A helical minibinder against a bacterial UPF0125 protein

The target is the bacterial UPF0125 protein SAMN05216387_10269. Its binding site spans several strands and neighboring loops, where nonpolar side chains lie among charged ones.

Target sequence: METRDPAIQIEVVYALPDHQVMRQLRLPPGATAEQAVNLSGINHLFPQIDLSRHKLGIFGKLVKPDRTLREGDRVEIYRPLILDPKDNRRKRARLQRGASITTTVPDGR

The binder has 65 residues and meets this site with two helices.

Starting sequence: SNEETYEELAGEVMRAYRKIRKAISGETDASPRELRNLIIAYKIGVKQLELFLEAVEEAEEAANQ

Backbone model:
Amino acid sequence: METRDPAIQIEVVYALPDHQVMRQLRLPPGATAEQAVNLSGINHLFPQIDLSRHKLGIFGKLVKPDRTLREGDRVEIYRPLILDPKDNRRKRARLQRGASITTTVPDGR
Amino acid sequence: SNEETYEELAGEVMRAYRKIRKAISGETDASPRELRNLIIAYKIGVKQLELFLEAVEEAEEAANQ
């Protein structure tokens, strides 16, 4: 400061199943999405956040961590996508036919 | 399983939508800031669901080669 405002206003969001944590930052021009995440303190609240696994977005568009930010950007931290490779074929078949036929063993009570 | 993950992500989107609807109708007290945050959560939930479905679709195409 700088005697007034920081150069750009940035928001960082991490969304969980039923709530979200949002932090507002003032950063110098040239700050990156990764720097915003690190400076937000959200990673102290959620130590599991790891940018090699958590993709980032700005207003719903994926960005790389080195993306230079602009005034008013909202950096969004997405949860890791975990696929079940065996389950992919079963899920696709069910979506096409709308039935769960062979993807699980019947409950043999 | 991918089906369970899809249902969890879809459920998150539906819950966020319902909270928004209730706040707008006056059923719940939500400040403008709280309503904005619900809308942002809804948008992020939709993005996460979109990313998951794209990943499933790509994996299914690769498995069918």
């Amino acid at each position: 400061m700088e005697t007034r405002d920081p150069a750009i206003q940035i928001e960082v969001v991490y969304a969980l199943p039923d709530h979200q944590v949002m932090r507002q930052l003032r950063l110098p021009p040239g700050a990156t999405a990764e720097q915003a995440v690190n400076l937000s303190g959200i990673n102290h609240l959620f130590p599991q956040i790891d940018l090699s696994r958590h993709k980032l977005g700005i207003f719903g568009k994926l960005v790389k961590p080195d993306r230079t930010l602009r005034e008013g950007d909202r950096v969004e931290i997405y949860r890791p996508l975990i696929l079940d490779p065996k389950d992919n074929r079963r899920k696709r078949a069910r979506l096409q036919r709308g039935a769960s036929i062979t993807t699980t063993v019947p409950d043999g009570r | 399983s991918n089906e369970e993950t899809y249902e969890e992500l879809a459920g998150e989107v539906m819950r966020a939508y319902r909270k928004i609807r209730k706040a707008i109708s006056g059923e719940t007290d939500a400040s403008p800031r709280e309503l904005r945050n619900l809308i942002i959560a809804y948008k992020i939930g939709v993005k996460q669901l979109e990313l998951f479905l794209e990943a499933v679709e790509e994996a299914e195409e690769a498995a069918n080669q």

All structures and binding effects described here come from computation rather than experiment. Each variant is built on and compared with the reference, the best design so far. Residues belong to the binder unless assigned to the target.

When R36K and K47T are introduced into the starting design, predicted binding declines. Both lie on the second helix. K36 preserves the salt bridge to target E11, and T47 still rests against target G60 and Y78, but the lysine's hydrogen bond to the G60 backbone disappears. Threonine's shorter reach may contribute to the loss.

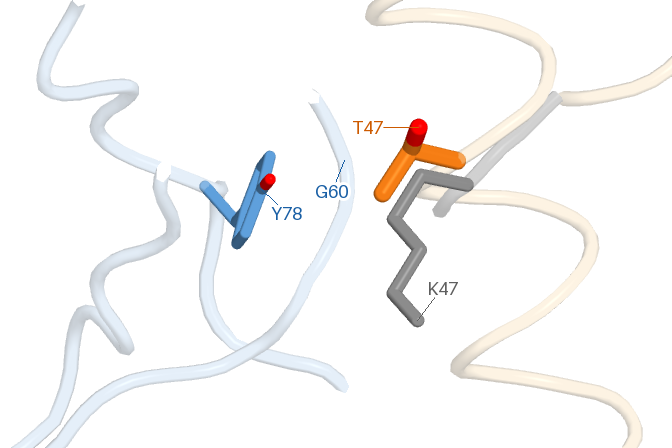
K47T beside target G60 and Y78, with the old side chain gray, the new one orange and target residues blue. Here and below, any dashes link polar atoms that lie close in one sampled model; only those that persist from model to model count as bonds in the text.

With E12R and E60W applied, predicted binding is greatly reduced. In the reference, E12 on the first helix pairs with target R79, and E60 on the second lies against target N88 and R92. The variant cannot be placed reliably, though removing two acids near arginines is a plausible cause.

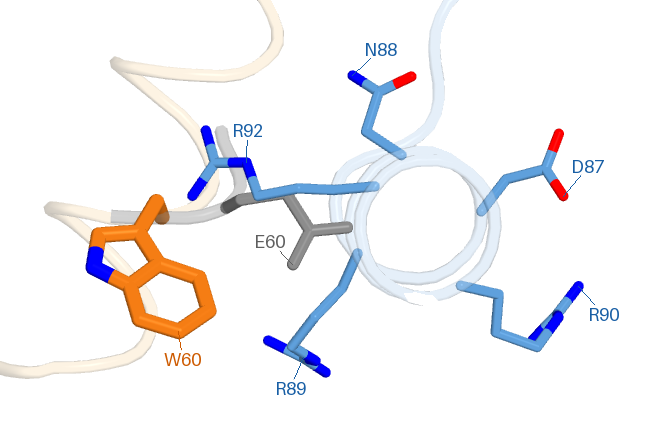
E60W with target D87, N88, R89, R90 and R92.

A variant carrying N2Y and K47M is predicted to bind far more weakly than the reference. N2, at the start of the first helix, hydrogen bonds to target D84, D87 and N88, whereas tyrosine only packs against that loop. Methionine likewise retains packing but gives up the bond to target G60. Packing alone seems a poor replacement for these polar contacts.

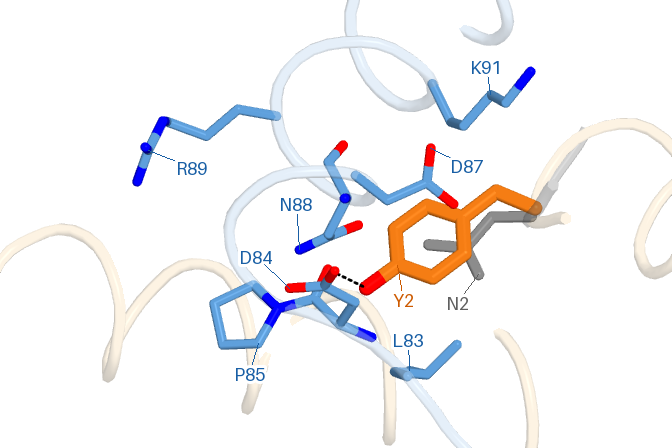
N2Y at the target loop containing L83, D84, D87 and N88.

Modelling E3R and A55G suggests essentially unchanged binding, and neither is kept. The salt bridge from E3 to target R94 is lost, and glycine only grazes target L83, where alanine sat snugly. Both contacts appear dispensable.

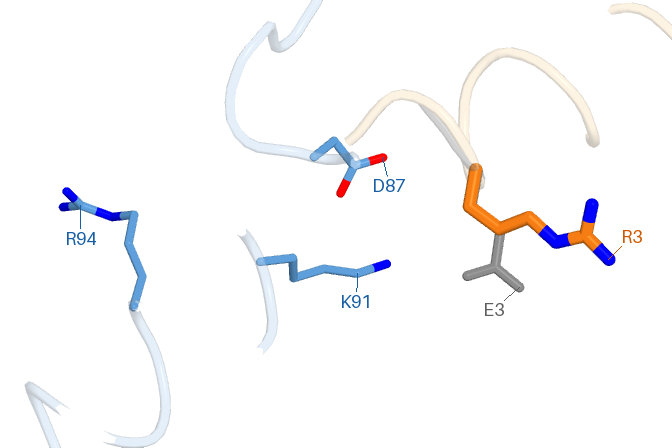
E3R with target D87, K91 and R94.

When N2K and R15K enter the reference, computed binding declines. K15 maintains the first helix's salt bridge to target D18, but K2 has no lasting contact. The lost hydrogen bonds of N2 are again a likely cost, although that substitution is never tested alone.

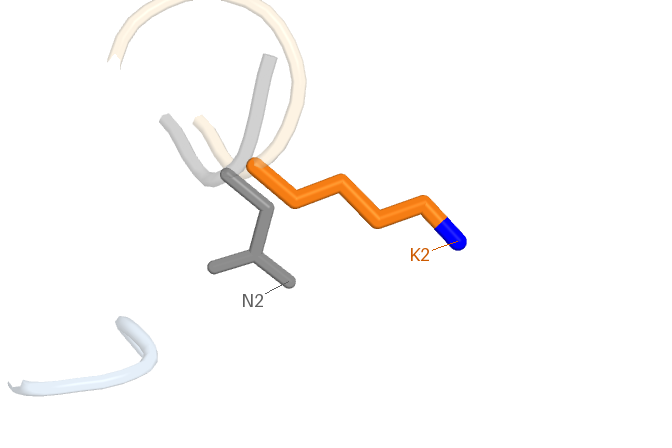
N2K, with the old binder laid onto the new pose and no target residue near enough to draw.

With K43E and I44D applied, binding is expected to fall sharply. K43 sits near the like charge of target R74, so an acid there might seem helpful. I44, however, covers target V13, A15, E76 and Y78 from the middle of the second helix. No dependable pose emerges, but burying a carboxylate on this largely nonpolar patch, beside another acid, is probably costly.

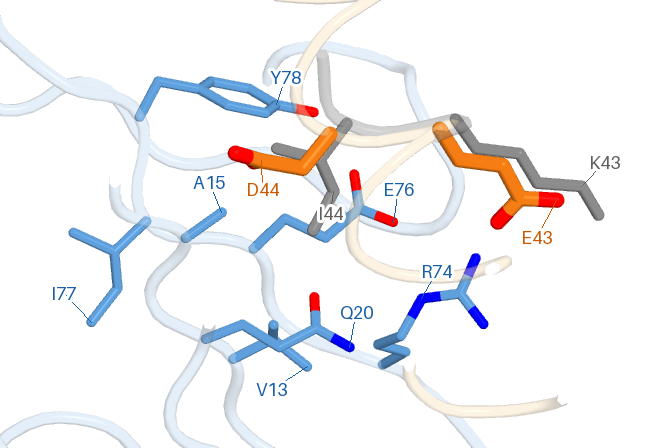
I44D and K43E laid onto the earlier pose, with target V13, A15, R74, E76 and Y78.

The variant with G45L and L51M is predicted to bind more strongly and becomes the reference. Leucine brushes target L16, P17 and R79, where glycine made no stable contact. The longer, flexible M51 retains target L62 and Y78 and also reaches target K55 and L81. Broader packing at either position could explain the gain, which comes despite two lost hydrogen bonds to target Q20.

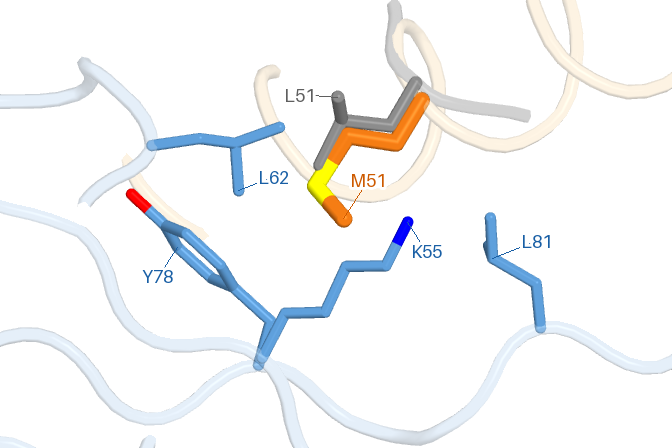
L51M among target K55, L62, Y78 and L81.

Modelling L45I and N64Y suggests about the same binding, so the reference stands. Isoleucine touches target L16 and P17 as lightly as leucine does, and position 64, near the binder's end, makes no persistent contact in either form.

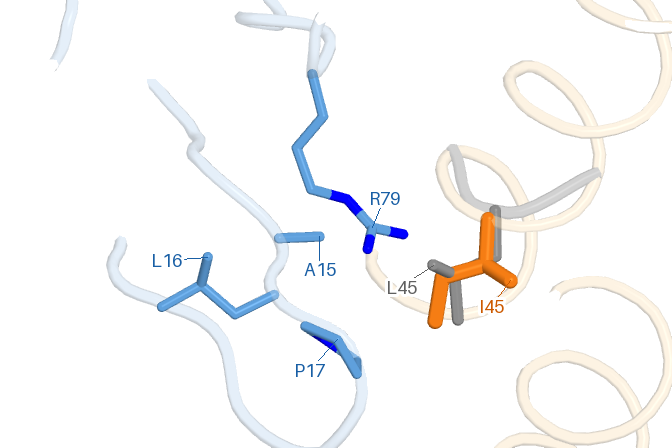
L45I near target A15, L16, P17 and R79.

When T5W and K19R are introduced, predicted binding drops steeply. T5 skims target I82, and the much larger tryptophan adds only glancing contacts with target P80 and L81. Further along the first helix, R19 trades lysine's hydrogen bond to the target D18 backbone for one to target Q20. These modest changes do not explain so large a loss.

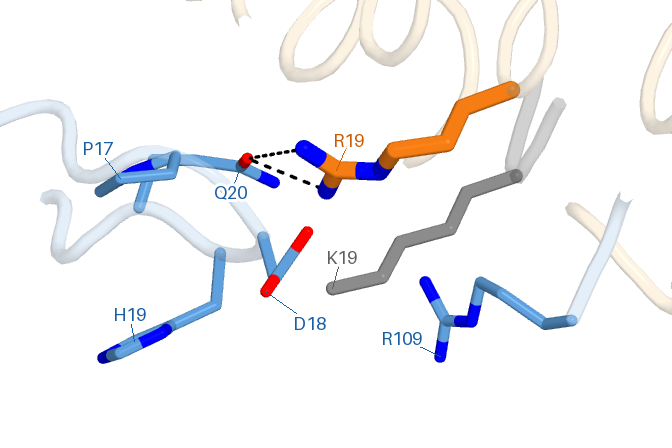
K19R with target P17, D18, H19 and Q20.

With E12W and E60Q applied, modelled binding is reduced. W12 still lies against target P17 and R79, and Q60 against target R92, but the salt bridges to both arginines are gone. Charge pairing probably matters at one or both positions.

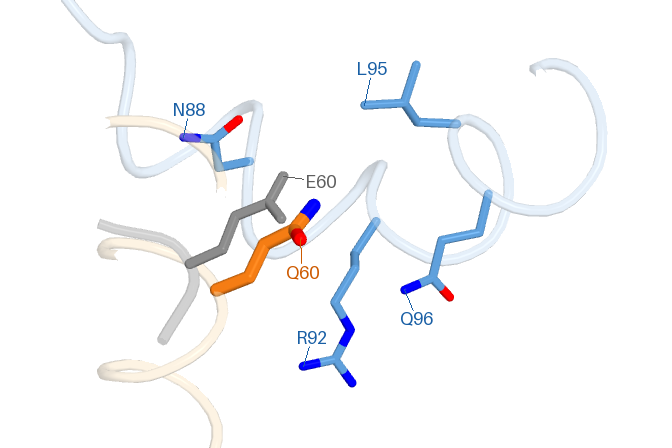
E60Q with target N88, R92, L95 and Q96.

A binder bearing I40W and E60D is computed to bind far more weakly than the reference. I40 fits against target V13, M22 and R74, while tryptophan merely grazes the last two. The shorter D60 loses the salt bridge to target R92. Excess bulk, insufficient reach or both may be responsible.

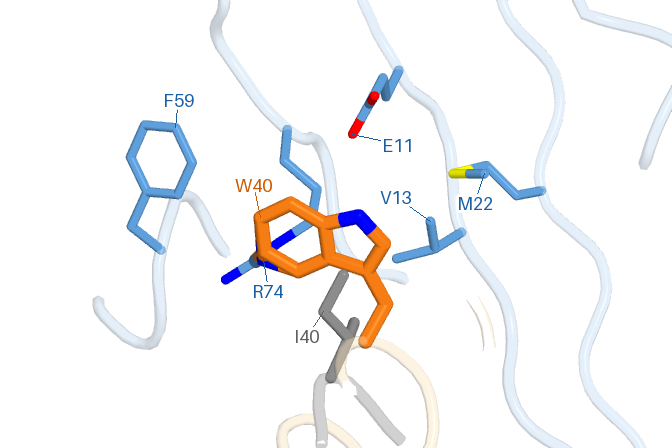
I40W with target V13, M22 and R74.

Modelling A41G and Q48E suggests better binding, and both are carried forward. E48 preserves glutamine's packing against target Y78 and R79 and its hydrogen bond to the R79 backbone, while adding a salt bridge to that arginine. G41 loosens contact with target Q20. A complementary charge on an otherwise similar side chain is an attractive explanation, though the two effects are not separated.

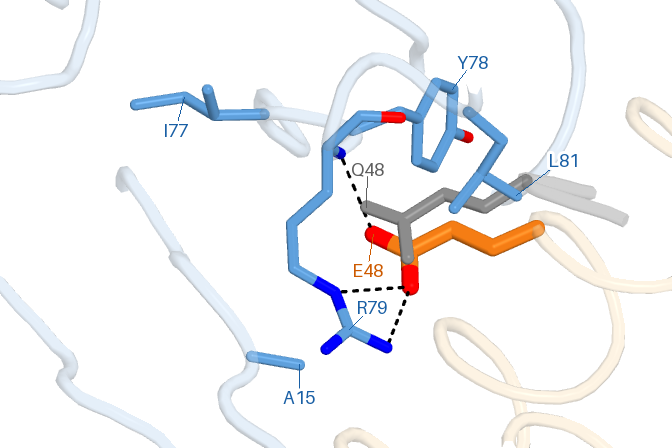
Q48E beside target Y78 and R79.

When T5E and L38Q are introduced, predicted binding improves, giving a new reference. E5 settles against target I82, where threonine had no steady contact in the preceding reference. Q38, like leucine, only skirts target Q20, and a polar residue may suit such a lightly engaged position. The gain comes even though M51 releases target K55 and F52 releases target L81.

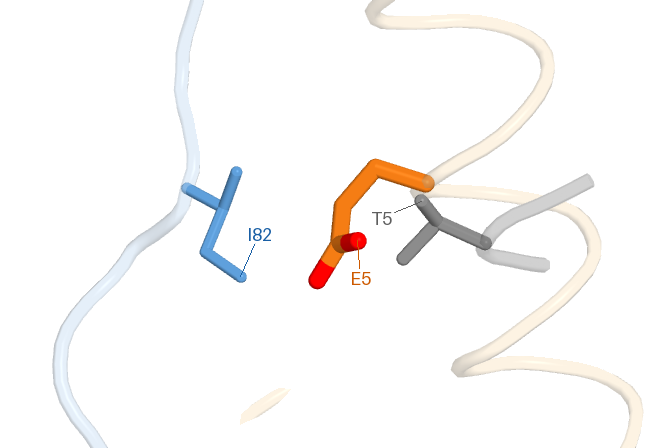
T5E beside target I82.

With R36H and E48M applied, binding is expected to weaken. Histidine loses the salt bridge to target E11. Methionine stays against target Y78 and R79 but makes neither the salt bridge nor the backbone hydrogen bond. New packing elsewhere apparently fails to compensate.

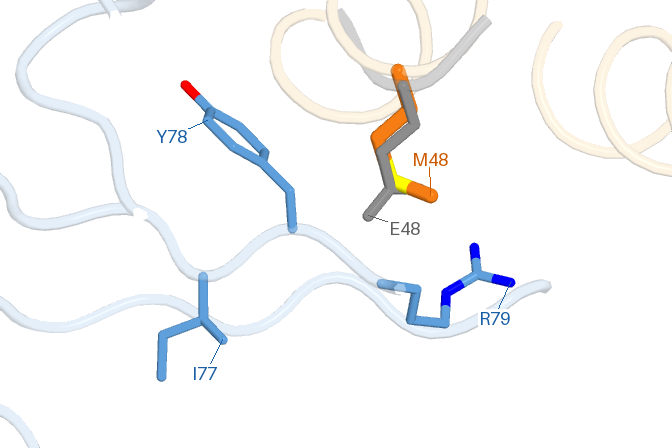
E48M with target I77, Y78 and R79.

The variant with E5D and L45W is predicted to bind much more weakly. The shorter D5 all but loses target I82. Yet W45 packs against target A15 and L16 and hydrogen bonds to the latter's backbone, where leucine made only light contact. The contacts do not account for the decline, a reminder that a fuller interface need not be a better one.

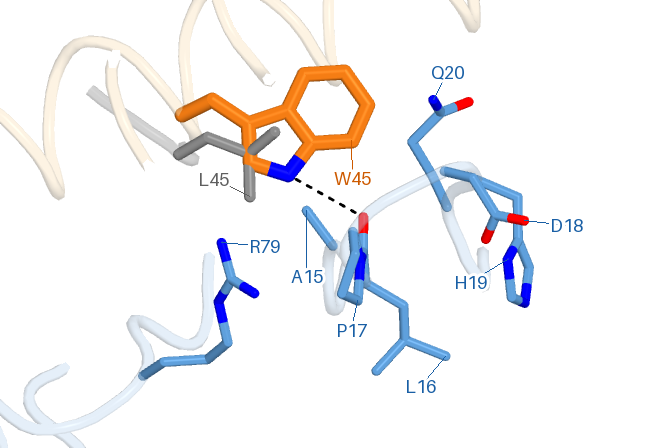
L45W with target A15, L16, P17 and R79.

Modelling N37Y and L53P suggests poorer binding. Tyrosine keeps asparagine's contact with target M22 and adds target Q20. Position 53 does not engage the target in either form, but proline lacks the backbone hydrogen a helix needs and may distort the second helix. Contacts with target I82 and L83, from E5 and A55 respectively, are also lost.

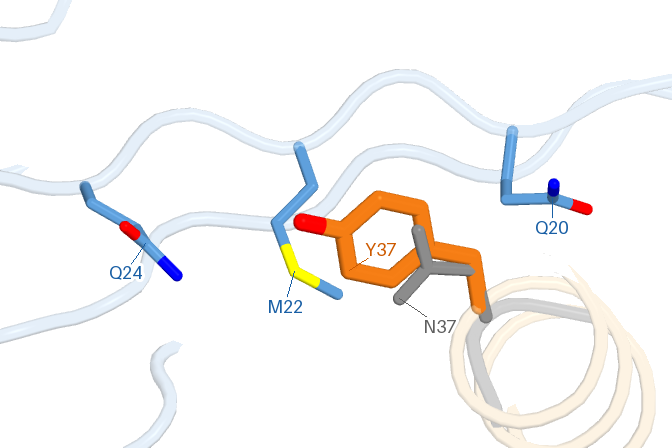
N37Y with target Q20, M22 and Q24.

The best design carries T5E, L38Q, A41G, G45L, Q48E and L51M. It is predicted to bind far better than the starting design, with a confidently modelled interface.

Final sequence: SNEEEYEELAGEVMRAYRKIRKAISGETDASPRELRNQIIGYKILVKELEMFLEAVEEAEEAANQ

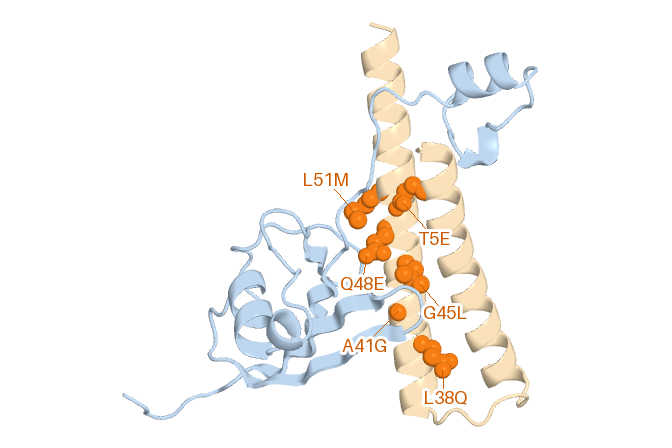
The final complex, with the target pale blue, the binder pale orange and side chains that differ from the start as orange spheres.

For this target, the predictions favor a second helix with medium-sized nonpolar side chains: I40 and I44 over target V13, A15 and M22, M51 against target L62 and Y78, and leucine or isoleucine at 45. Around this core they favor complementary charges, with E12 and E48 at target R79, R15 at target D18 and R36 at target E11. They also favor keeping N2 and K47, which hydrogen bond to the target backbone, along with E5 against target I82 and glutamate at 60.

Because the substitutions come in pairs, individual assignments remain inferences. Within that limit, the predictions argue against an acid at 44, tryptophan at 5, 40 or 45, proline within the second helix, and exchanging the polar contacts at 2, 12, 47 or 48 for packing alone.